Editing a minibinder against a rubrerythrin family protein

The target was a rubrerythrin family protein, possibly a single domain of it: MQPLTEQQTQRVWSRVMNAQAVPASQMNEQTGSGSAAADSLTPEKLLELIRDERADSALYAHLACRMKGKAQAMLREMARQEACHAKQFGAVYFLKTGKKACPGRPDAPCVTCINETLRQRYSEEHAAHEAYKALAENAGTHRCMLLKIAEEECGHAQMILCILQTCL

The starting design was an 82-residue minibinder: MKDESKKSIYKFMQEILANMPGKDASPEEIREIMLKLLELVKENGDKEDIEDAKRLFALGAINIDNLDEEILDLIDEFLDLP

Predicted complex (target, then binder):
């Protein structure tokens, strides 16, 4: 591969940075507010999201250890996706504050009844889907990330339903 | 890629962008390029290069589809570098 010139490098880097830019039509919406739209992703909100996602990841990993086969594989994937979400929120925290997030350790999972826990998680994943869509409305350049996370939470609800059908 | 005893931010950016996947890159290609980029900056960057690269990698964590947990872990560790 030929080395890039300094000008080509700056153009490609501008494309990466422009992936964060709000399209001109969205910029008009943001500037037309009677008050500046509150940024949904405050540093405090991001710390809350990181803690919640890490707790969800730990819970799914714990449940995976107590199951086998397809259910185990699905729970491991959900745990992986929640951990990825937490790390993405950590990256946003860094971009907004210049510092690495220190959200604390998640509480250890406490699961007495797997079936009841999964039924509760089904409800919570649907609520998370809706909450992330709502956050995306005022997230500026992070809108697309939040919408993708929202769809993955909806996918978790579908996976939980599948597990409940096979574990009954 | 040429061997260099001294790096500038533009030379690191040039190496990163030369290895950056297109929008159609497979998840495996993306992983491989990200590992190379993380290693290259960590091994060859001075403190200022590392600080500039932290923003680049944080943006990558947000915007590059299909990054696996291992890559996100490495980015997270990179953000913690002094």
């Amino acid at each position: 591969m030929q080395p890039l010139t300094e000008q080509q490098t700056q153009r490609v880097w501008s494309r990466v940075m422009n992936a964060q830019a709000v399209p001109a039509s969205q910029m008009n919406e943001q500037t037309g507010s009677g008050s500046a739209a509150a940024d949904s992703l405050t540093p405090e909100k991001l710390l809350e999201l990181i803690r919640d996602e890490r707790a969800d990841s730990a819970l799914y990993a714990h449940l995976a250890c107590r199951m086998k086969g397809k259910a185990q594989a699905m729970l491991r994937e959900m745990a992986r996706q929640e951990a990825c979400h937490a790390k993405q929120f950590g990256a946003v925290y860094f971009l907004k504050t210049g510092k690495k997030a220190c959200p604390g350790r998640p509480d250890a999972p406490c699961v007495t009844c797997i079936n009841e826990t999964l039924r509760q998680r089904y409800s919570e994943e649907h609520a998370a889907h809706e909450a992330y869509k709502a956050l995306a409305e005022n997230a500026g350049t992070h809108r697309c990330m939040l919408l993708k996370i929202a769809e993955e939470e909806c996918g978790h609800a579908q996976m939980i339903l599948c597990i409940l059908q096979t574990c009954l | 890629m040429k061997d260099e005893s001294k790096k500038s931010i533009y030379k690191f950016m040039q190496e990163i962008l030369a290895n950056m996947p297109g929008k159609d890159a497979s998840p495996e290609e993306i992983r491989e390029i990200m590992l190379k980029l993380l290693e290259l900056v960590k091994e060859n960057g001075d403190k200022e290069d590392i600080e500039d690269a932290k923003r680049l990698f944080a943006l990558g964590a947000i915007n590059i589809d299909n990054l696996d947990e291992e890559i996100l872990d490495l980015i997270d560790e990179f953000l913690d570098l002094p």

The site was mostly helical. The binder's first helix laid Met13 and Leu17 against target Trp13, while its third helix brought Ala58, Leu59 and Ile62 to a hydrophobic patch around target Ala91, Val92, Leu95 and Met145. On its fourth helix, Asp73 and Asp76 formed salt bridges with target Lys87 and Lys100. All structures and binding changes here come from a model's predictions for each variant, not from measurements.

Round 1 combined Q14W, E69Q and D80Y, and predicted affinity fell sharply. Binder Gln14 had rested on target Pro3 and Leu4, Glu69 on target Arg80 and Cys84, and Asp80 on target Lys100. Removing two acids beside basic residues may have hurt, but the variant could not be placed reliably, so its contacts are unknown.

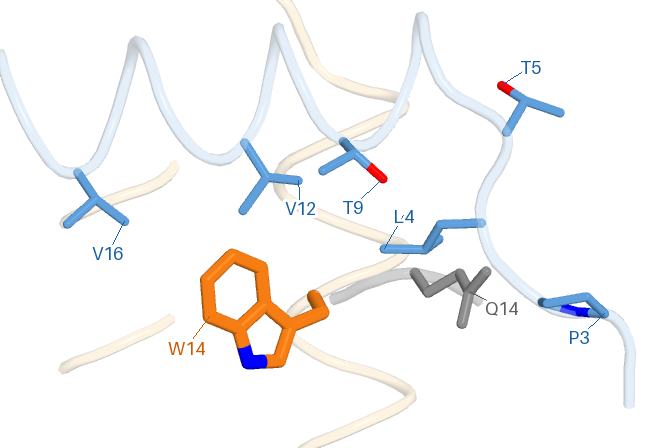
Q14W, with the old side chain in gray, the new one in orange, and target residues including Pro3 and Leu4 in blue. In every panel, a dashed line is a polar contact in that particular model; the text goes by what most predictions agree on, which may be fewer bonds.

Round 2 went back to the start with Q14E, D73E and L79Y, and ranked far worse. Binder Asp73 had paired with target Lys87, and Leu79 had leaned on target Phe94. Glutamate keeps aspartate's charge but changes its reach, though without a trustworthy pose no single edit could be blamed.

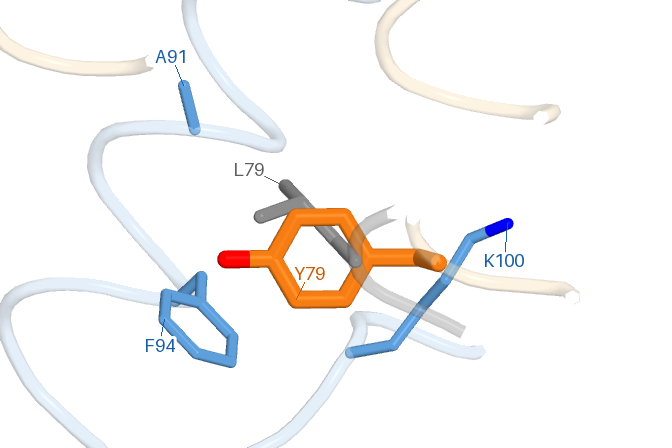
L79Y overlaid on the earlier pose, beside target Ala91, Phe94 and Lys100.

With Q14M, E69N and D80N in round 3, predicted binding was much weaker. No dependable pose emerged. The binder had lost the same two acids as in round 1, which hints that their charges mattered, although both rounds also replaced Gln14.

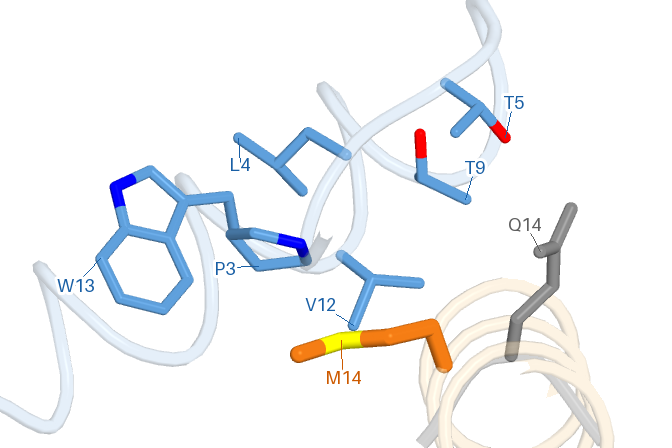
Q14M near target Pro3, Leu4 and Trp13.

Round 4 tried K54A, L59I and D68S, and predicted binding was greatly reduced. Binder Lys54 had lain against target Phe94, and Leu59 against target Gln20 and Leu95, while the binder's loop residue Asp68 had no regular partner. Alanine cannot cover a ring as lysine's long stem can, but the new placement was too uncertain to confirm that explanation.

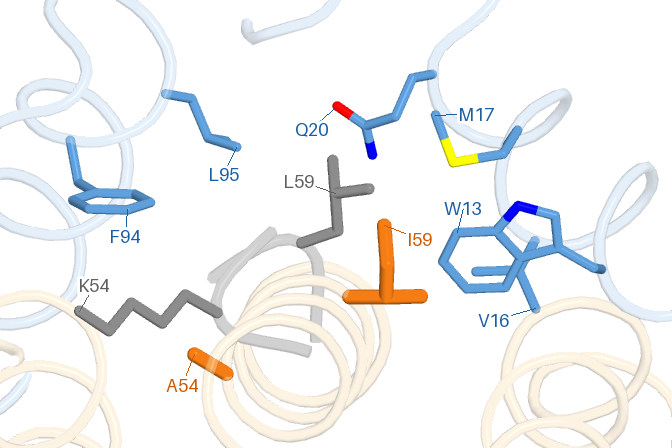
L59I and K54A overlaid on the earlier pose, with target Gln20, Phe94 and Leu95.

Predicted affinity fell steeply with L17E and I62T in round 5. Binder Leu17 had touched target Val12 and Trp13, and Ile62 had sat among target Ala91, Val92 and Met145. Polar groups are costly to bury against such surfaces, a plausible reason why no convincing complex appeared.

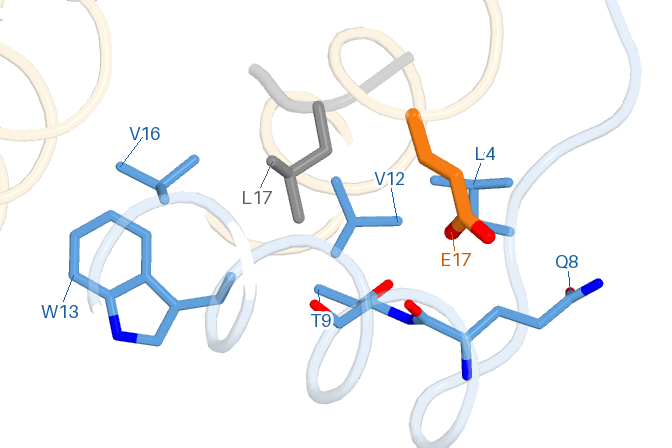
L17E overlaid on the earlier pose, near target Val12, Trp13 and Val16.

Round 6 brought Q14T, E69I and D73Y, and ranked far worse. Tyrosine could not reproduce the salt bridge from binder Asp73 to target Lys87, and isoleucine removed the acid near target Arg80. Poorer charge matching is a reasonable guess, though the pose was unresolved.

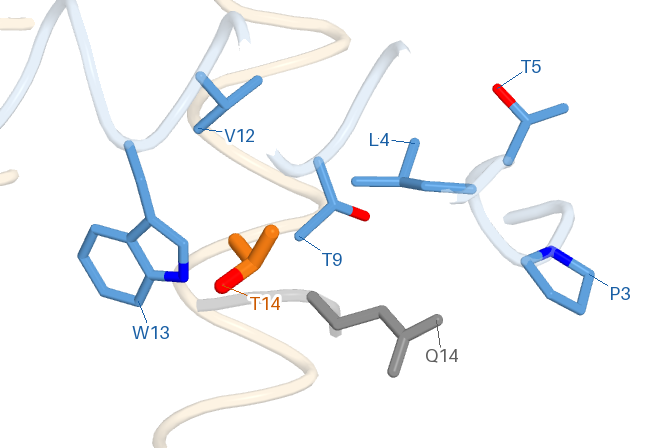
Q14T near target Pro3, Leu4 and Thr9.

In round 7, Q14E, L59M and D73N made predicted binding much weaker. Asparagine removed the charge facing target Lys87, and methionine put a more flexible chain where leucine had met target Gln20 and Leu95. There was no reliable structure to separate these effects.

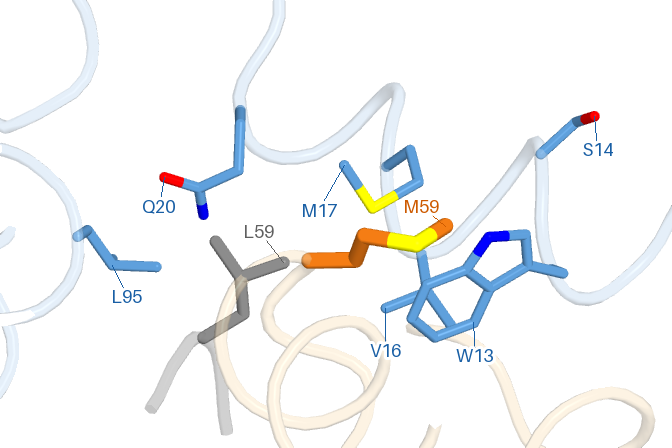
L59M overlaid on the earlier pose, with target Val16, Gln20 and Leu95.

Round 8 combined L17W, A58S and I62V, and predicted affinity dropped a long way. The edits enlarged the residue beside target Trp13, added a hydroxyl where binder Ala58 had met target Ala91 and Leu95, and shortened binder Ile62. Any of these might have spoiled the hydrophobic fit, but the new contacts could not be read.

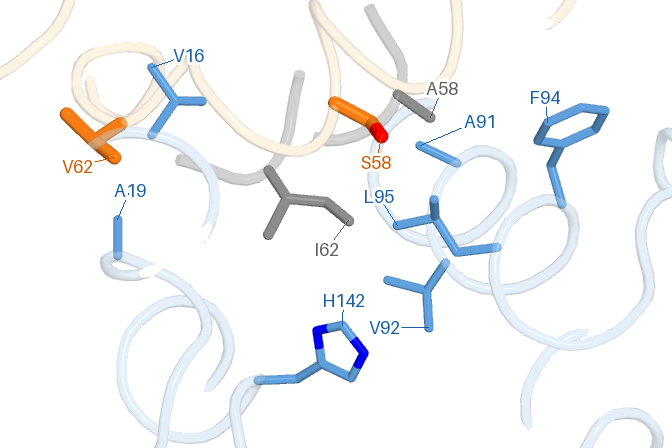
I62V and A58S overlaid on the earlier pose, near target Ala91, Val92 and Leu95.

After R55S, I62W and D80Y in round 9, predicted binding was heavily reduced. Binder Arg55 had only grazed target Phe94 and Leu95. Tryptophan may have been too large for the space binder Ile62 filled, and the acid near target Lys100 was gone again. The pose was doubtful, and the starting design remained the running best.

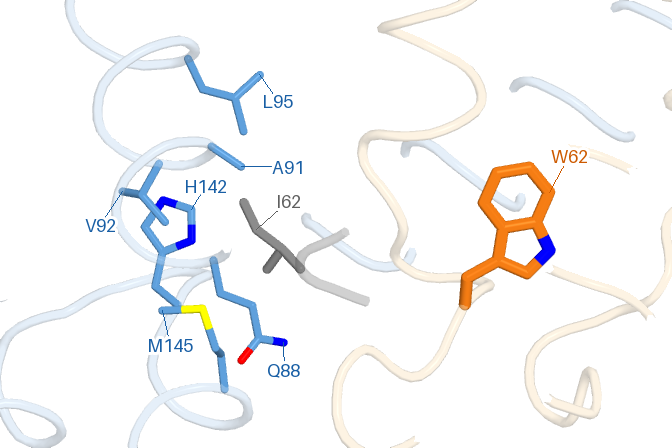
I62W overlaid on the earlier pose, among target Ala91, Val92, His142 and Met145.

Round 10 made L59I, D65P and L79Y, and predicted binding improved. In a shifted pose, binder Ile59 kept target Gln20 and Leu95 and added Val16. Binder Tyr79 reached target Ala91 and Lys100 as well as Phe94, as a broad ring can. Binder Pro65 gave up the loop's salt bridge to target Lys148, while binder Asp80 gained one to target Lys100.

The wider packing may have outweighed that loss and the loss of binder Asp76's backbone hydrogen bond to target Lys100, though no edit was isolated. L59I and L79Y had each appeared in a losing variant, so a poor combination does not rule out its parts. All three edits entered the running best.

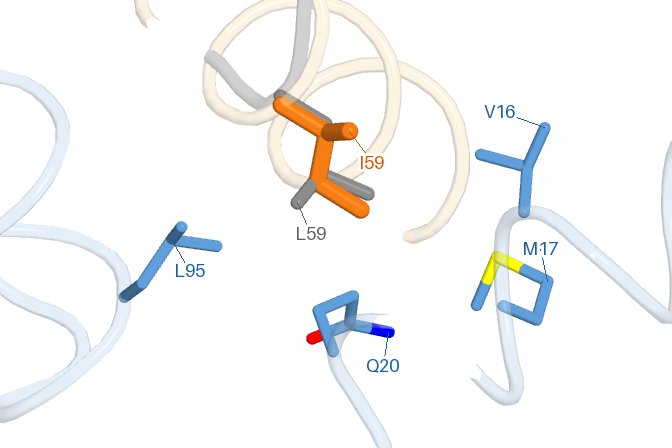
L59I with target Val16, Met17, Gln20 and Leu95.

Round 11 added L56V and L72F to that design and ranked worse. Binder position 56 traded target Trp13 and Val16 for Val12, while Phe72 met the same target Cys84 and Lys87 as leucine had. The binder moved, losing Ala61's backbone hydrogen bond to target Gln88 and Asp76's salt bridge to target Lys100, which may explain the decline. Neither edit was kept.

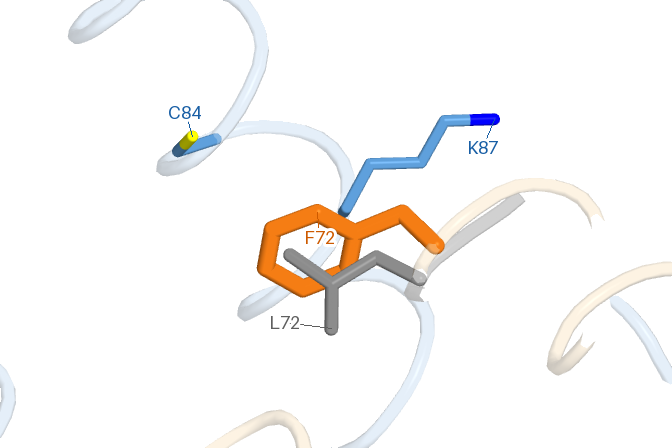
L72F beside target Cys84 and Lys87.

Round 12 paired Y10T with L56V, and predicted affinity rose. Binder Tyr10 had had no consistent partner, but in a shifted pose the smaller Thr10 touched target Arg15 and hydrogen bonded to it. Binder Met13 also settled against that arginine, and Gln14 hydrogen bonded to the backbone of target Val16, although binder Lys6 brought a like charge near target Arg15.

Binder Val56 only brushed target Val12. The new contacts along the first helix therefore seem the likelier source of the gain, but Y10T was never tested alone. Both edits joined the running best.

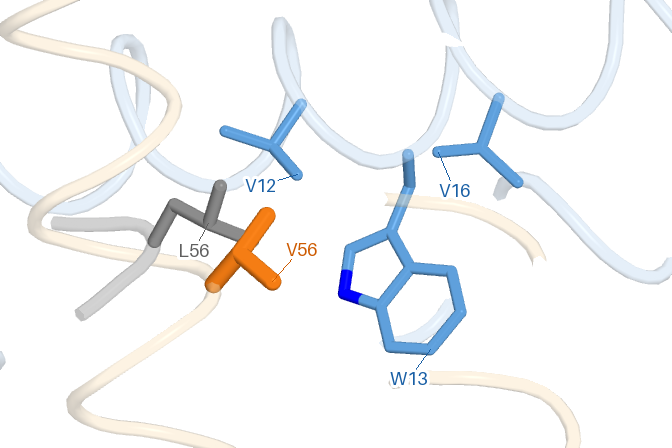
L56V near target Val12, Trp13 and Val16.

With L17E and E51L in round 13, predicted binding was far weaker. Binder Leu17 had covered target Trp13 and Val16, whereas Glu17 lay against target Arg15 in a different pose. Binder position 51 went from skimming target Arg11 to resting on Phe94. As in round 5, a charge probably suited the hydrophobic surface poorly.

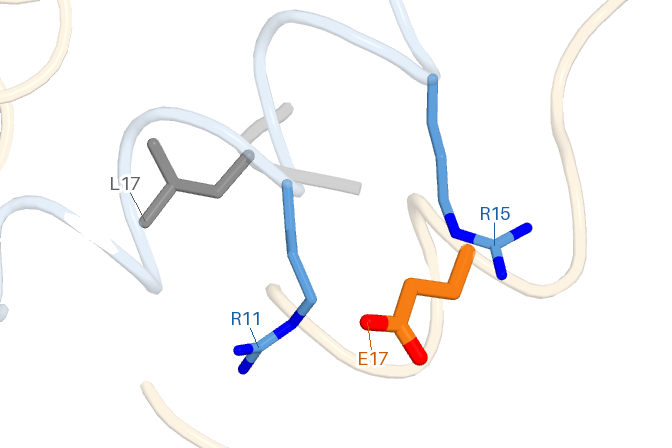
L17E with target Arg11 and Arg15, the old binder overlaid on the new pose.

Round 14 tried L17E, I62T and D76E, and predicted binding was reduced. Binder Glu17 again went to target Arg15. Binder Ile62 had spanned target Ala91, Val92, Leu95, His142 and Met145, but threonine kept only Met145. Binder Glu76 still touched target Lys87 but lacked aspartate's salt bridges to Lys87 and Lys100, so keeping the charge had not preserved the pairing. New packing on target Val12 and Trp13 apparently did not compensate.

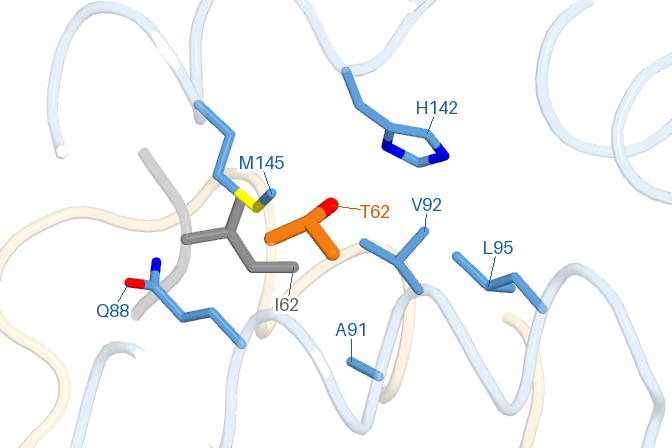
I62T among target Ala91, Val92, Leu95, His142 and Met145.

Predicted affinity fell with D52F and D73N in round 15. Binder Asp52 had formed salt bridges with target Arg11 and Arg15, whereas Phe52 found no lasting contact. Binder Asn73 hardly reached target Lys87, the aspartate's former partner. Binder Thr10's hydrogen bond to target Arg15 also disappeared as the pose shifted, so lost polar pairing is the likely cause.

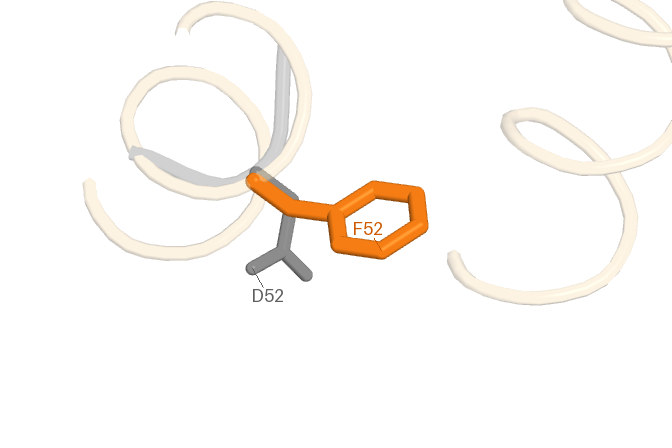
D52F with the old binder overlaid on the new pose and no target residue near enough to draw.

Round 16, with T10E, D49V and P65S, ranked far worse. Target Arg15 lost both its hydrogen bond from binder Thr10 and its salt bridge from binder Asp49. Glutamate might seem a natural partner for arginine, but binder Glu10 merely grazed target Leu4, and Val49 had no regular partner. Binder Ser65, like proline, stayed at the fringe of target Lys148, which points to the losses at Arg15 as the more probable cause.

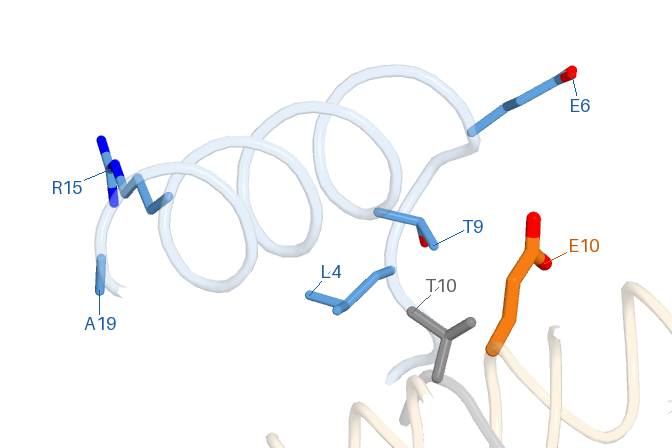
T10E with target Leu4, Arg15 and Ala19.

In round 17, D52F and N63Q left predicted binding much weaker. Binder Phe52 found target Met17 this time, but the aspartate's salt bridges were gone, as were binder Thr10's hydrogen bond and Met13's packing at target Arg15. Binder position 63 made no steady contact before or after, so the contacts do not explain why this drop exceeded round 15's.

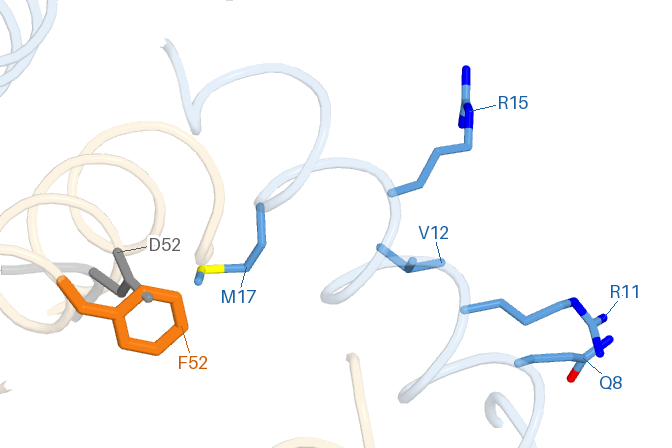
D52F near target Arg11, Val12, Arg15 and Met17.

The best design overall came from round 12 and carried Y10T, L56V, L59I, D65P and L79Y. It ranked far better than the start, with a confidently predicted interface: MKDESKKSITKFMQEILANMPGKDASPEEIREIMLKLLELVKENGDKEDIEDAKRVFAIGAINIPNLDEEILDLIDEFYDLP

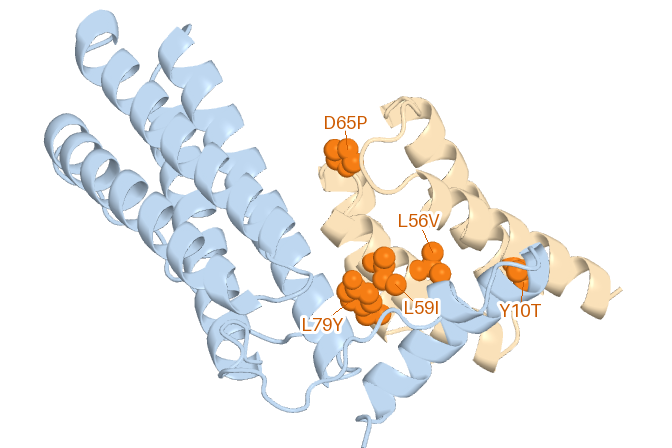
The final complex, with the target in pale blue, the binder in pale orange and the side chains changed from the start as orange spheres.

The predictions favor a binder that covers this target's hydrophobic surfaces with moderately sized side chains and meets its basic residues with acids. Since edits always came in groups, each preference is an inference. For the hydrophobic part, they favor binder Leu17 on target Trp13 and Val16, binder Ala58, Ile59 and Ile62 around target Leu95, and an aromatic ring such as binder Tyr79 against target Ala91, Phe94 and Lys100.

For the polar part, they favor acids at binder positions 48, 49 and 52 facing target Arg11 and Arg15, with a small hydrogen bonding residue like binder Thr10 nearby and Gln14 reaching the backbone of target Val16. Aspartates at binder positions 73, 76 and 80 supply the partners for target Lys87 and Lys100. The changes to avoid, going by the variants that ranked worse, are a charge or a large ring at binder position 17, a smaller, polar or much bulkier residue at 62, and removal of the acids paired with these arginines and lysines.